Designing a minibinder against a Breoghania acetyltransferase

The surface this binder covers is made mostly of loops. One stretch presents prolines, alanines and acidic side chains and leads into a strand bearing histidine and tryptophan, while an arginine and a small helical patch lie nearby. It belongs to an acetyltransferase (GNAT) family protein from Breoghania, and the sequence used may be a single domain of that protein.

Target sequence: MKPIYLEQVLDFVREVDLRFGAPGSGGARANLEQDAVSLLSSLNQIQRDQLAAGMAEVRRLLRASAVRVDVEAPESADARWCMQEYFQELARRFDAGFDPAVSNPADEATLRPPNGVFVIARLDGEPVGCGALKSIRPGMGELKRMWVADRARGLGVGRRIIEALEGRARDFAISLLRLETNRNLTEALSLYRSSGYLEVPAFNDEPYAHHWFEKEIG

Starting binder, 66 residues: MTKYEKLKEKKNEYQDKWVKKQLKLKRSDDPNDPKLIKEVEEAKEKYEKAKEEAIKEYEKEKKENR

Predicted starting complex, target first:
């Protein structure tokens, strides 16, 4: 029996206990590893694969349901950390690296009401993503600073952030959202397309951008 | 590959060159070097022209597909 099956059972049980409250104190499942081995020993290879796939999907959905997206001051420690991770990802993935002096300026002070909003996604109290909305002019906003941590991929964090920002945009009476992104941020491209954003010609001169998108929101 | 898509790719090539010229100026010993500033301006002008051509073609193809 491959050792990964045991690990998957243990991870699954830990996830269930985390979301629904473990019975008793920590370590209350004294025979967990032994019970997991026994359970797996009764299954053939096909059944073990099916069990592992089922547990992985349930675990993924439980983790996804635990993601919280909240408005955050852009100067907070967590917000600064998320933006640092965002810029480090740009520097790693852009063909020529990333230099803020080459990019169009952004004033983080405008990422708070009434001129904008900054949001952080958290899983179990730890930041796993961020995004921002900036009001450009009456009725029009721009999405910026979209980032999702690698460890939280597959949980729908990006979609949750976009939905939160679109909701805040409606609160600001914004009916048109725009954004731009670099060709190498392929996950972001997929996210915007699947969120109903349509690709349009460049509407600004951001030197690092290769794709521009917009969406009318009701 | 549509004509708009070809023009967009050409714009992207000029855009990438413009980024390279900006980095060259920033990394130089003299941020006011007139030769490097001119190179950045020329690269930006080529990029702006290519962008205008791509936008014009996009609008033309949008009308033709109505």
């Amino acid at each position: 029996m491959k050792p990964i099956y045991l690990e998957q059972v243990l991870d699954f049980v830990r996830e269930v206990d985390l979301r629904f409250g473990a019975p008793g104190s920590g370590g209350a499942r004294a025979n967990l590893e032994q019970d997991a081995v026994s359970l797996l020993s009764s299954l053939n290879q096909i059944q073990r694969d099916q069990l592992a796939a089922g547990m992985a999907e349930v675990r993924r959905l439980l983790r996804a349901s635990a993601v919280r997206v909240d408005v955050e001051a852009p100067e907070s420690a967590d917000a600064r950390w998320c933006m640092q991770e965002y810029f480090q990802e740009l520097a790693r993935r852009f063909d020529a690296g990333f230099d803020p002096a080459v990019s169009n300026p952004a004033d983080e002070a405008t990422l708070r009401p009434p001129n904008g909003v900054f949001v952080i996604a958290r899983l179990d109290g730890e930041p796993v993503g961020c995004g921002a909305l900036k009001s450009i002019r009456p009725g029009m906003g721009e999405l910026k600073r979209m980032w999702v941590a690698d460890r939280a991929r597959g949980l729908g964090v990006g979609r949750r952030i976009i939905e939160a920002l679109e909701g805040r945009a409606r609160d600001f009476a914004i009916s048109l959202l725009r954004l731009e992104t670099n060709r190498n941020l392929t996950e972001a491209l997929s996210l915007y397309r699947s969120s109903g954003y349509l690709e349009v010609p460049a509407f600004n001169d951001e030197p690092y951008a290769h794709h521009w998108f917009e969406k009318e929101i009701g | 590959m549509t004509k708009y898509e070809k023009l967009k790719e050409k714009k992207n090539e000029y855009q990438d060159k413009w980024v390279k010229k900006q980095l060259k100026l920033k990394r130089s010993d003299d941020p006011n070097d007139p030769k490097l500033i001119k190179e950045v301006e020329e690269a930006k002008e080529k990029y702006e022209k290519a962008k205008e051509e791509a936008i014009k073609e996009y609008e033309k193809e949008k009308k033709e597909n109505r």

The binder meets the target with two helices. Helix 1 runs past target E199, H210, R183 and P207 to reach D99 and V102, and helix 2 faces target P201, A202 and D205. All structures and effects on binding described here are computational judgments, not measurements. Each trial makes one or more substitutions in the best design so far, called the template, and is compared with it.

Trial 1 makes Y4A, and predicted affinity is much lower. Binder Y4, near the start of helix 1, only grazes target P201, yet with alanine there the model cannot place the binder with confidence. So light a contact does not explain so large a loss. The ring may also support the binder's own structure. The starting design remains the template.

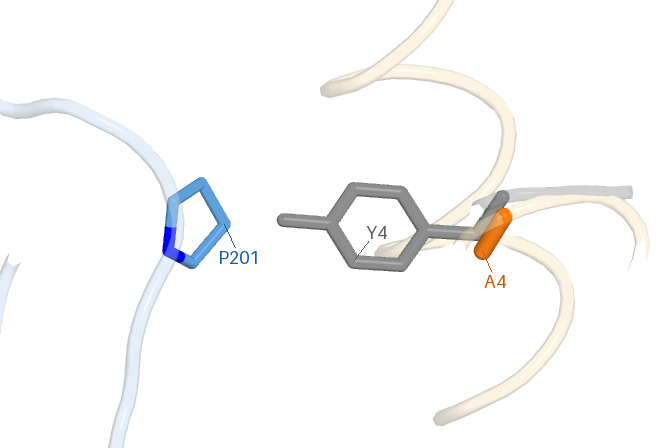
Y4A beside target P201, with the old side chain in gray, the new one in orange and target residues in blue. In every panel, a dashed line is a polar contact in that particular model; the text counts only contacts that most of the models share.

In trial 2, Y58F ranks lower and is set aside. Binder Y58 on helix 2 rests against target P201, a common pairing of an aromatic ring with proline, and phenylalanine does the same. The chemical difference is the hydroxyl group, which apparently contributes something the contacts do not reveal.

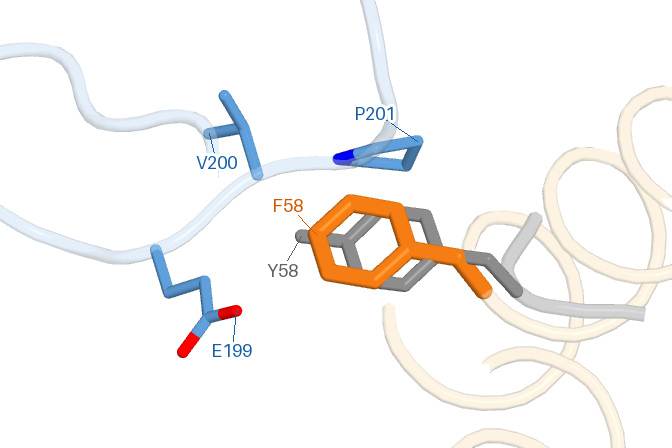
Y58F with target E199, V200 and P201.

Trial 3 combines K51R+I55V on helix 2 and lowers predicted affinity. In the template, binder K51 lies against target A202 and forms a salt bridge with D205, while binder I55 brushes P201 and A202. The variant has no reliable bound position. Both substitutions are conservative, but arginine has a broader tip and valine a shorter reach, and either could disturb the fit. Neither is kept.

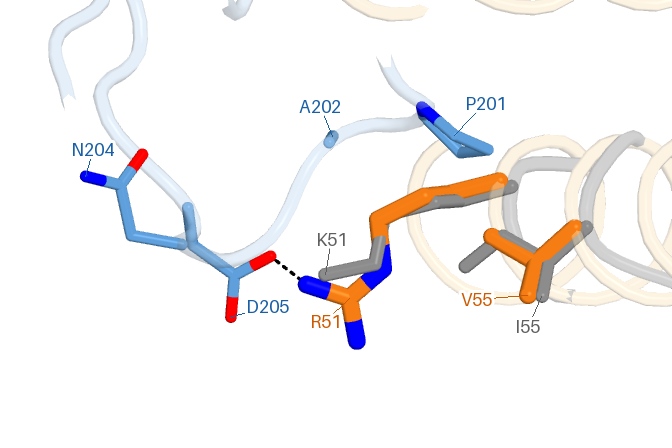
K51R+I55V with target P201, A202, N204 and D205.

Trial 4, Y4E+Q22N, ranks far below the template. Binder Y4 again loses its ring beside target P201, and binder Q22, which leans on target V102, is shortened by one carbon. No dependable complex emerges. The result agrees with trial 1 in suggesting a need for the tyrosine, but the effect of Q22N cannot be separated out. Both are dropped.

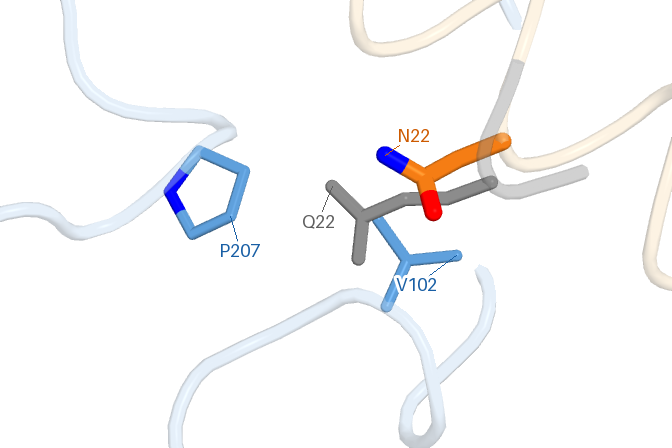
The Q22N substitution with target V102 and P207.

With W18Y in trial 5, predicted affinity falls sharply. Binder W18, on helix 1, covers target P207 with its broad indole ring. Tyrosine is also aromatic, but the placement of the binder becomes uncertain. The likely inference is that this proline needs the larger surface or the particular shape of tryptophan, so W18 stays.

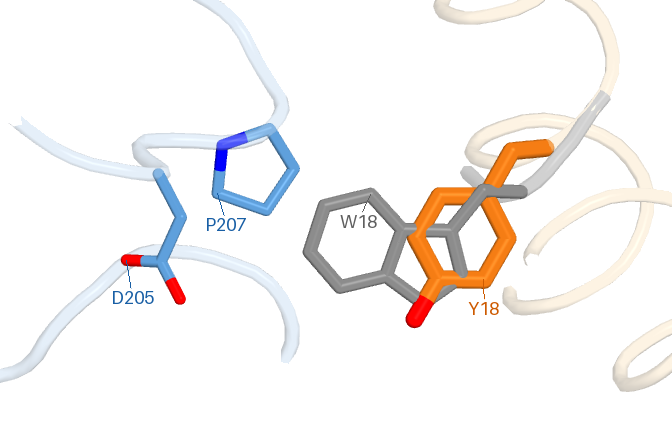
W18Y with target D205 and P207.

Trial 6 tests W18Y+Q22L, which also ranks much lower. Leucine might seem a natural replacement for binder Q22 against the hydrophobic target V102, but with the tryptophan gone from target P207, the model again fails to settle on a complex. Since W18Y causes a large loss alone, we learn only that Q22L does not rescue it. The template is unchanged.

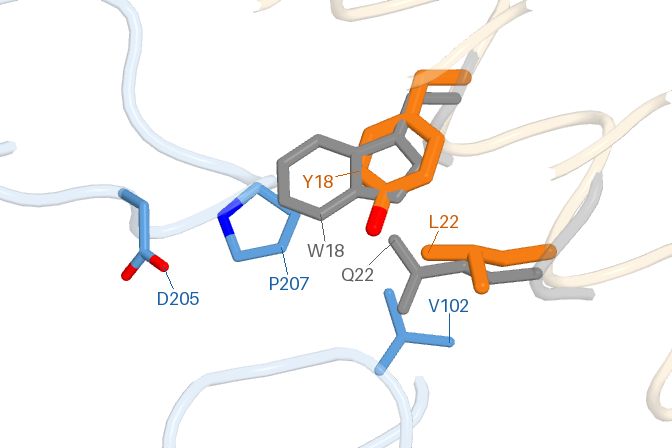
W18Y+Q22L with target V102, D205 and P207.

Trial 7 makes D16G+L23K on helix 1, and predicted affinity drops steeply. Binder D16 had formed a salt bridge with target R183 and a hydrogen bond with H210, and binder L23 had rested on target D99 and V102. The variant cannot be positioned reliably. Glycine removes the carboxylate and tends to destabilize helices, while lysine brings charge to a packing position. Either could be responsible, and the pair is discarded.

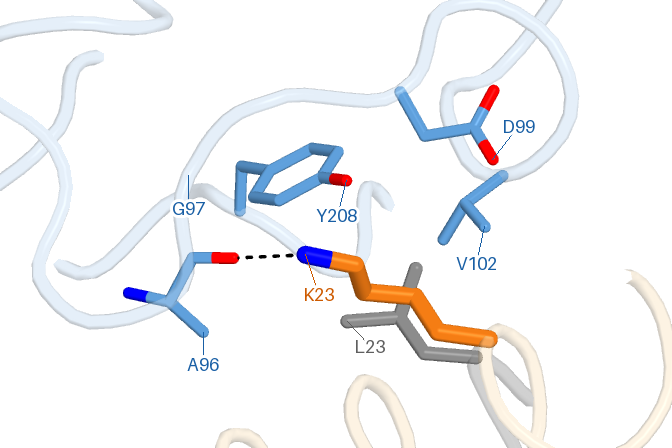
The L23K substitution with target A96, D99, V102 and Y208.

In trial 8, Y47R ranks higher. Binder Y47 on helix 2 had lain against target D205 and hydrogen bonded to it. Arginine preserves the packing and makes a salt bridge instead, so this aspartate now has binder R47 as well as K51 as a positive partner. Better charge complementarity is the probable reason for the gain, although binder V19 also picks up a contact with target Y208. This design becomes the template.

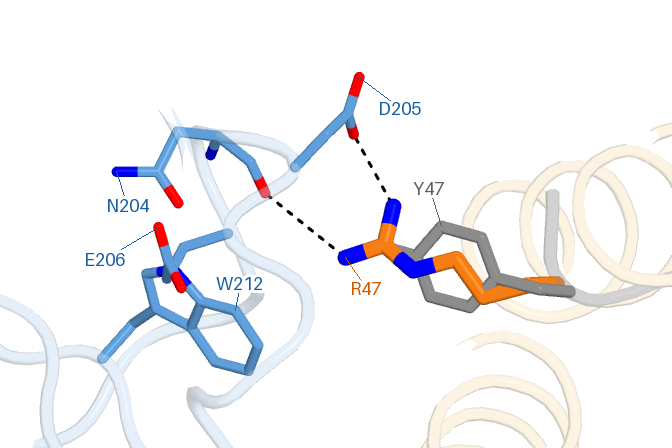
Y47R with target N204, D205, E206 and W212.

Trial 9 introduces N12F+Q15I, and predicted affinity is far lower. In the template, binder N12 sits against target H210 and hydrogen bonds to its backbone. Binder Q15, a helical turn away, touches target P207 and hydrogen bonds to the backbone of P207 and A209. Neither hydrophobic replacement can make such bonds, and no trustworthy complex is found. Covering polar backbone groups without a partner may be costly, though the loss cannot be assigned to one position. Both are rejected.

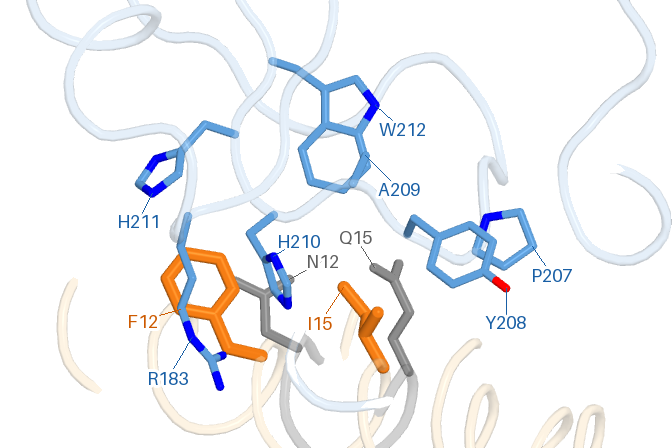
N12F+Q15I with target R183, P207, Y208, A209 and H210.

Trial 10, L23N, ranks below the template. Binder L23 had packed against target D99 and V102, whereas asparagine gives up that packing and hydrogen bonds to the backbone of target A96. Binder V19 also loses touch with target V102. The new bond apparently does not repay the lost nonpolar contact, and leucine is retained.

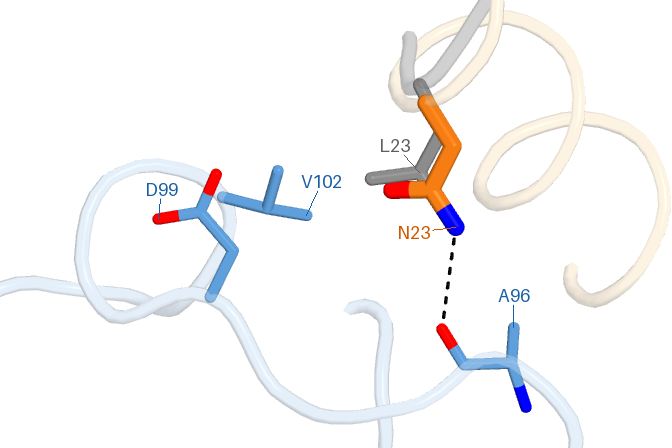
L23N with target A96, D99 and V102.

For L23F+K26R in trial 11, predicted affinity is lower. Phenylalanine keeps leucine's contacts and extends to target A96 and Y208, and binder R26 reproduces the packing and salt bridge that lysine made with target D99. Elsewhere, however, binder V19 comes away from target V102 and binder R47 stops packing against target D205. The bulkier pair may shift the whole binder, so a gain in local contact need not be a gain overall. Neither substitution is carried forward.

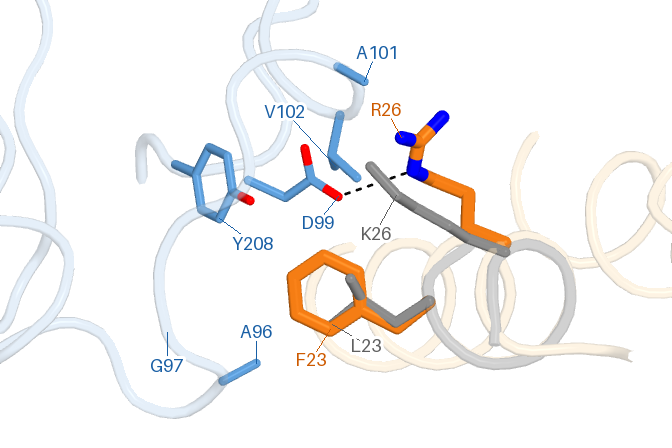
L23F+K26R with target A96, D99, V102 and Y208.

Trial 12 makes D16A alone, and it ranks much lower. Binder position 16 loses the carboxylate that pairs with target R183 and H210, and the model no longer finds a convincing complex. Alanine suits a helix well, so the missing polar interactions are a likelier cause than a weakened helix. Their loss could also account for trial 7. The template keeps D16.

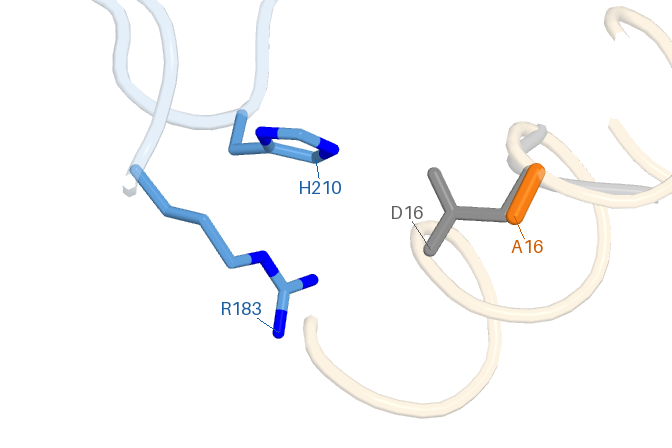
D16A with target R183 and H210.

R47L, in trial 13, brings a large fall in predicted affinity. The salt bridge and packing between binder R47 and target D205 disappear, and leucine makes no lasting contact with the target. Binder K51 also slips off target A202. Taken with trial 8, this suggests that position 47 needs a long side chain with a polar tip, preferably a positive one. Arginine stays.

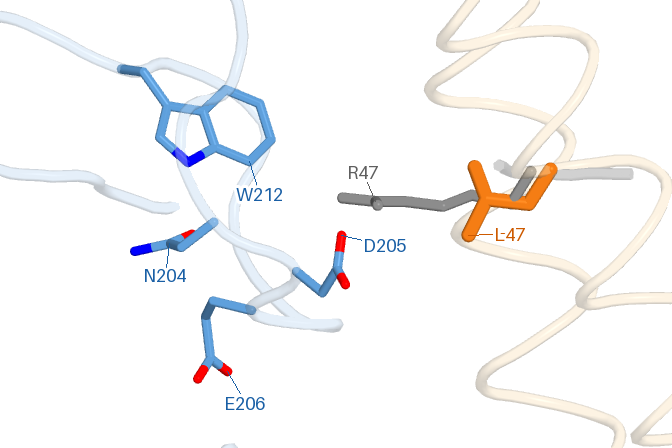
R47L with target N204, D205, E206 and W212.

Trial 14 makes Q15S, which ranks higher. Binder Q15 had packed against target P207 and hydrogen bonded to the backbone of P207 and A209, while serine only just reaches P207. These contacts do not explain the improvement. Perhaps a small side chain lets helix 1 sit more comfortably against the loop. The design with R47 and S15 is the new template.

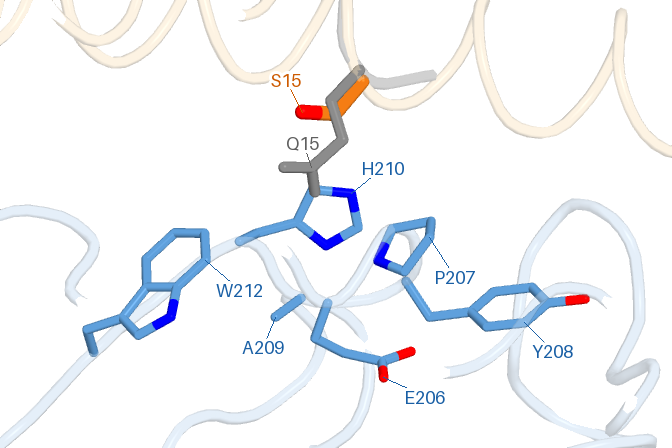
Q15S with target P207, Y208, A209 and H210.

In trial 15, K11M+E48Q raises predicted affinity. Binder K11 on helix 1 had rested on target W212, and methionine, similarly flexible but uncharged, touches both W212 and A202. On helix 2, binder E48 had held a negative charge near target D205, and glutamine replaces that repulsion with a hydrogen bond. Binder S15 also gains a hydrogen bond to the backbone of target P207. Both substitutions make chemical sense, but their shares of the gain are unknown. They enter the template together.

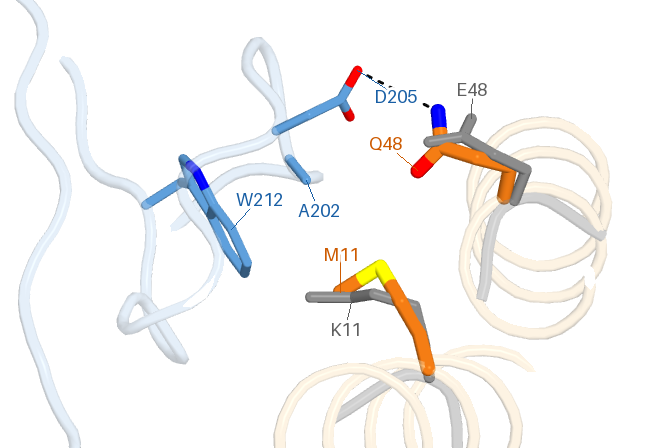
K11M+E48Q with target A202, D205 and W212.

Trial 16, N12D+S15Y, ranks far lower. Binder N12 had hydrogen bonded to the backbone of target H210, while aspartate, which lacks the amide donor, only skims H210 and R183. Tyrosine gives up serine's bond to target P207, hydrogen bonds to N182 and presses against R183, Y208 and H210. Binder L23 gains contact with target A96, and binder K8 trades its salt bridge with target E199 for a bond to the H210 backbone. Binder M11 leaves target A202, and binder V19 leaves V102. The large ring may be displacing helix 1, though N12D could also be responsible. Neither is kept.

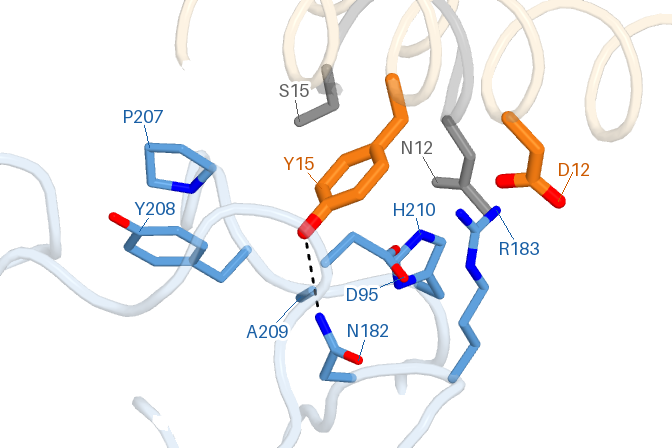
N12D+S15Y with target N182, R183, P207, Y208 and H210.

The best design is therefore the one from trial 15, carrying K11M+Q15S+Y47R+E48Q. Its predicted affinity is much higher than that of the starting design, and its interface is modelled with confidence.

Final binder: MTKYEKLKEKMNEYSDKWVKKQLKLKRSDDPNDPKLIKEVEEAKEKRQKAKEEAIKEYEKEKKENR

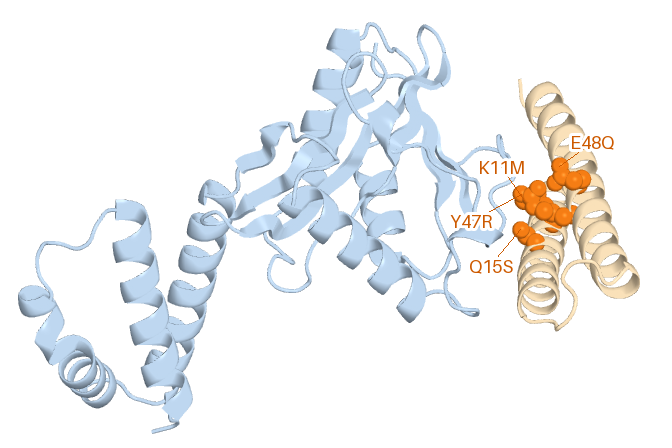
The final complex, with the target in pale blue, the binder in pale orange and the side chains that differ from the start as orange spheres.

The predictions favor a binder that matches the charges on this target. Target D205 is best met by positive or neutral polar side chains, here binder R47, K51 and Q48. Target R183 and H210 call for the carboxylate of binder D16, with the amide of binder N12 facing the H210 backbone. Binder K8 and K26 supply positive charge for target E199 and D99, though neither was tested alone.

On the nonpolar patches, the predictions favor binder W18 over target P207, tyrosines at binder positions 4 and 58 beside target P201, and medium-sized aliphatic side chains, V19 and L23, near target V102 and D99. Methionine at binder position 11 suits target A202 and W212, at least in company with Q48, and position 15 does best with a small polar serine.

They argue against removing the ring at binder position 4, shrinking W18, stripping the acid from position 16, or placing leucine at 47 or asparagine at 23. With less certainty, because the evidence comes from paired substitutions, they also discourage an acid facing target D205 and bulky groups at binder positions 12, 15 and 23.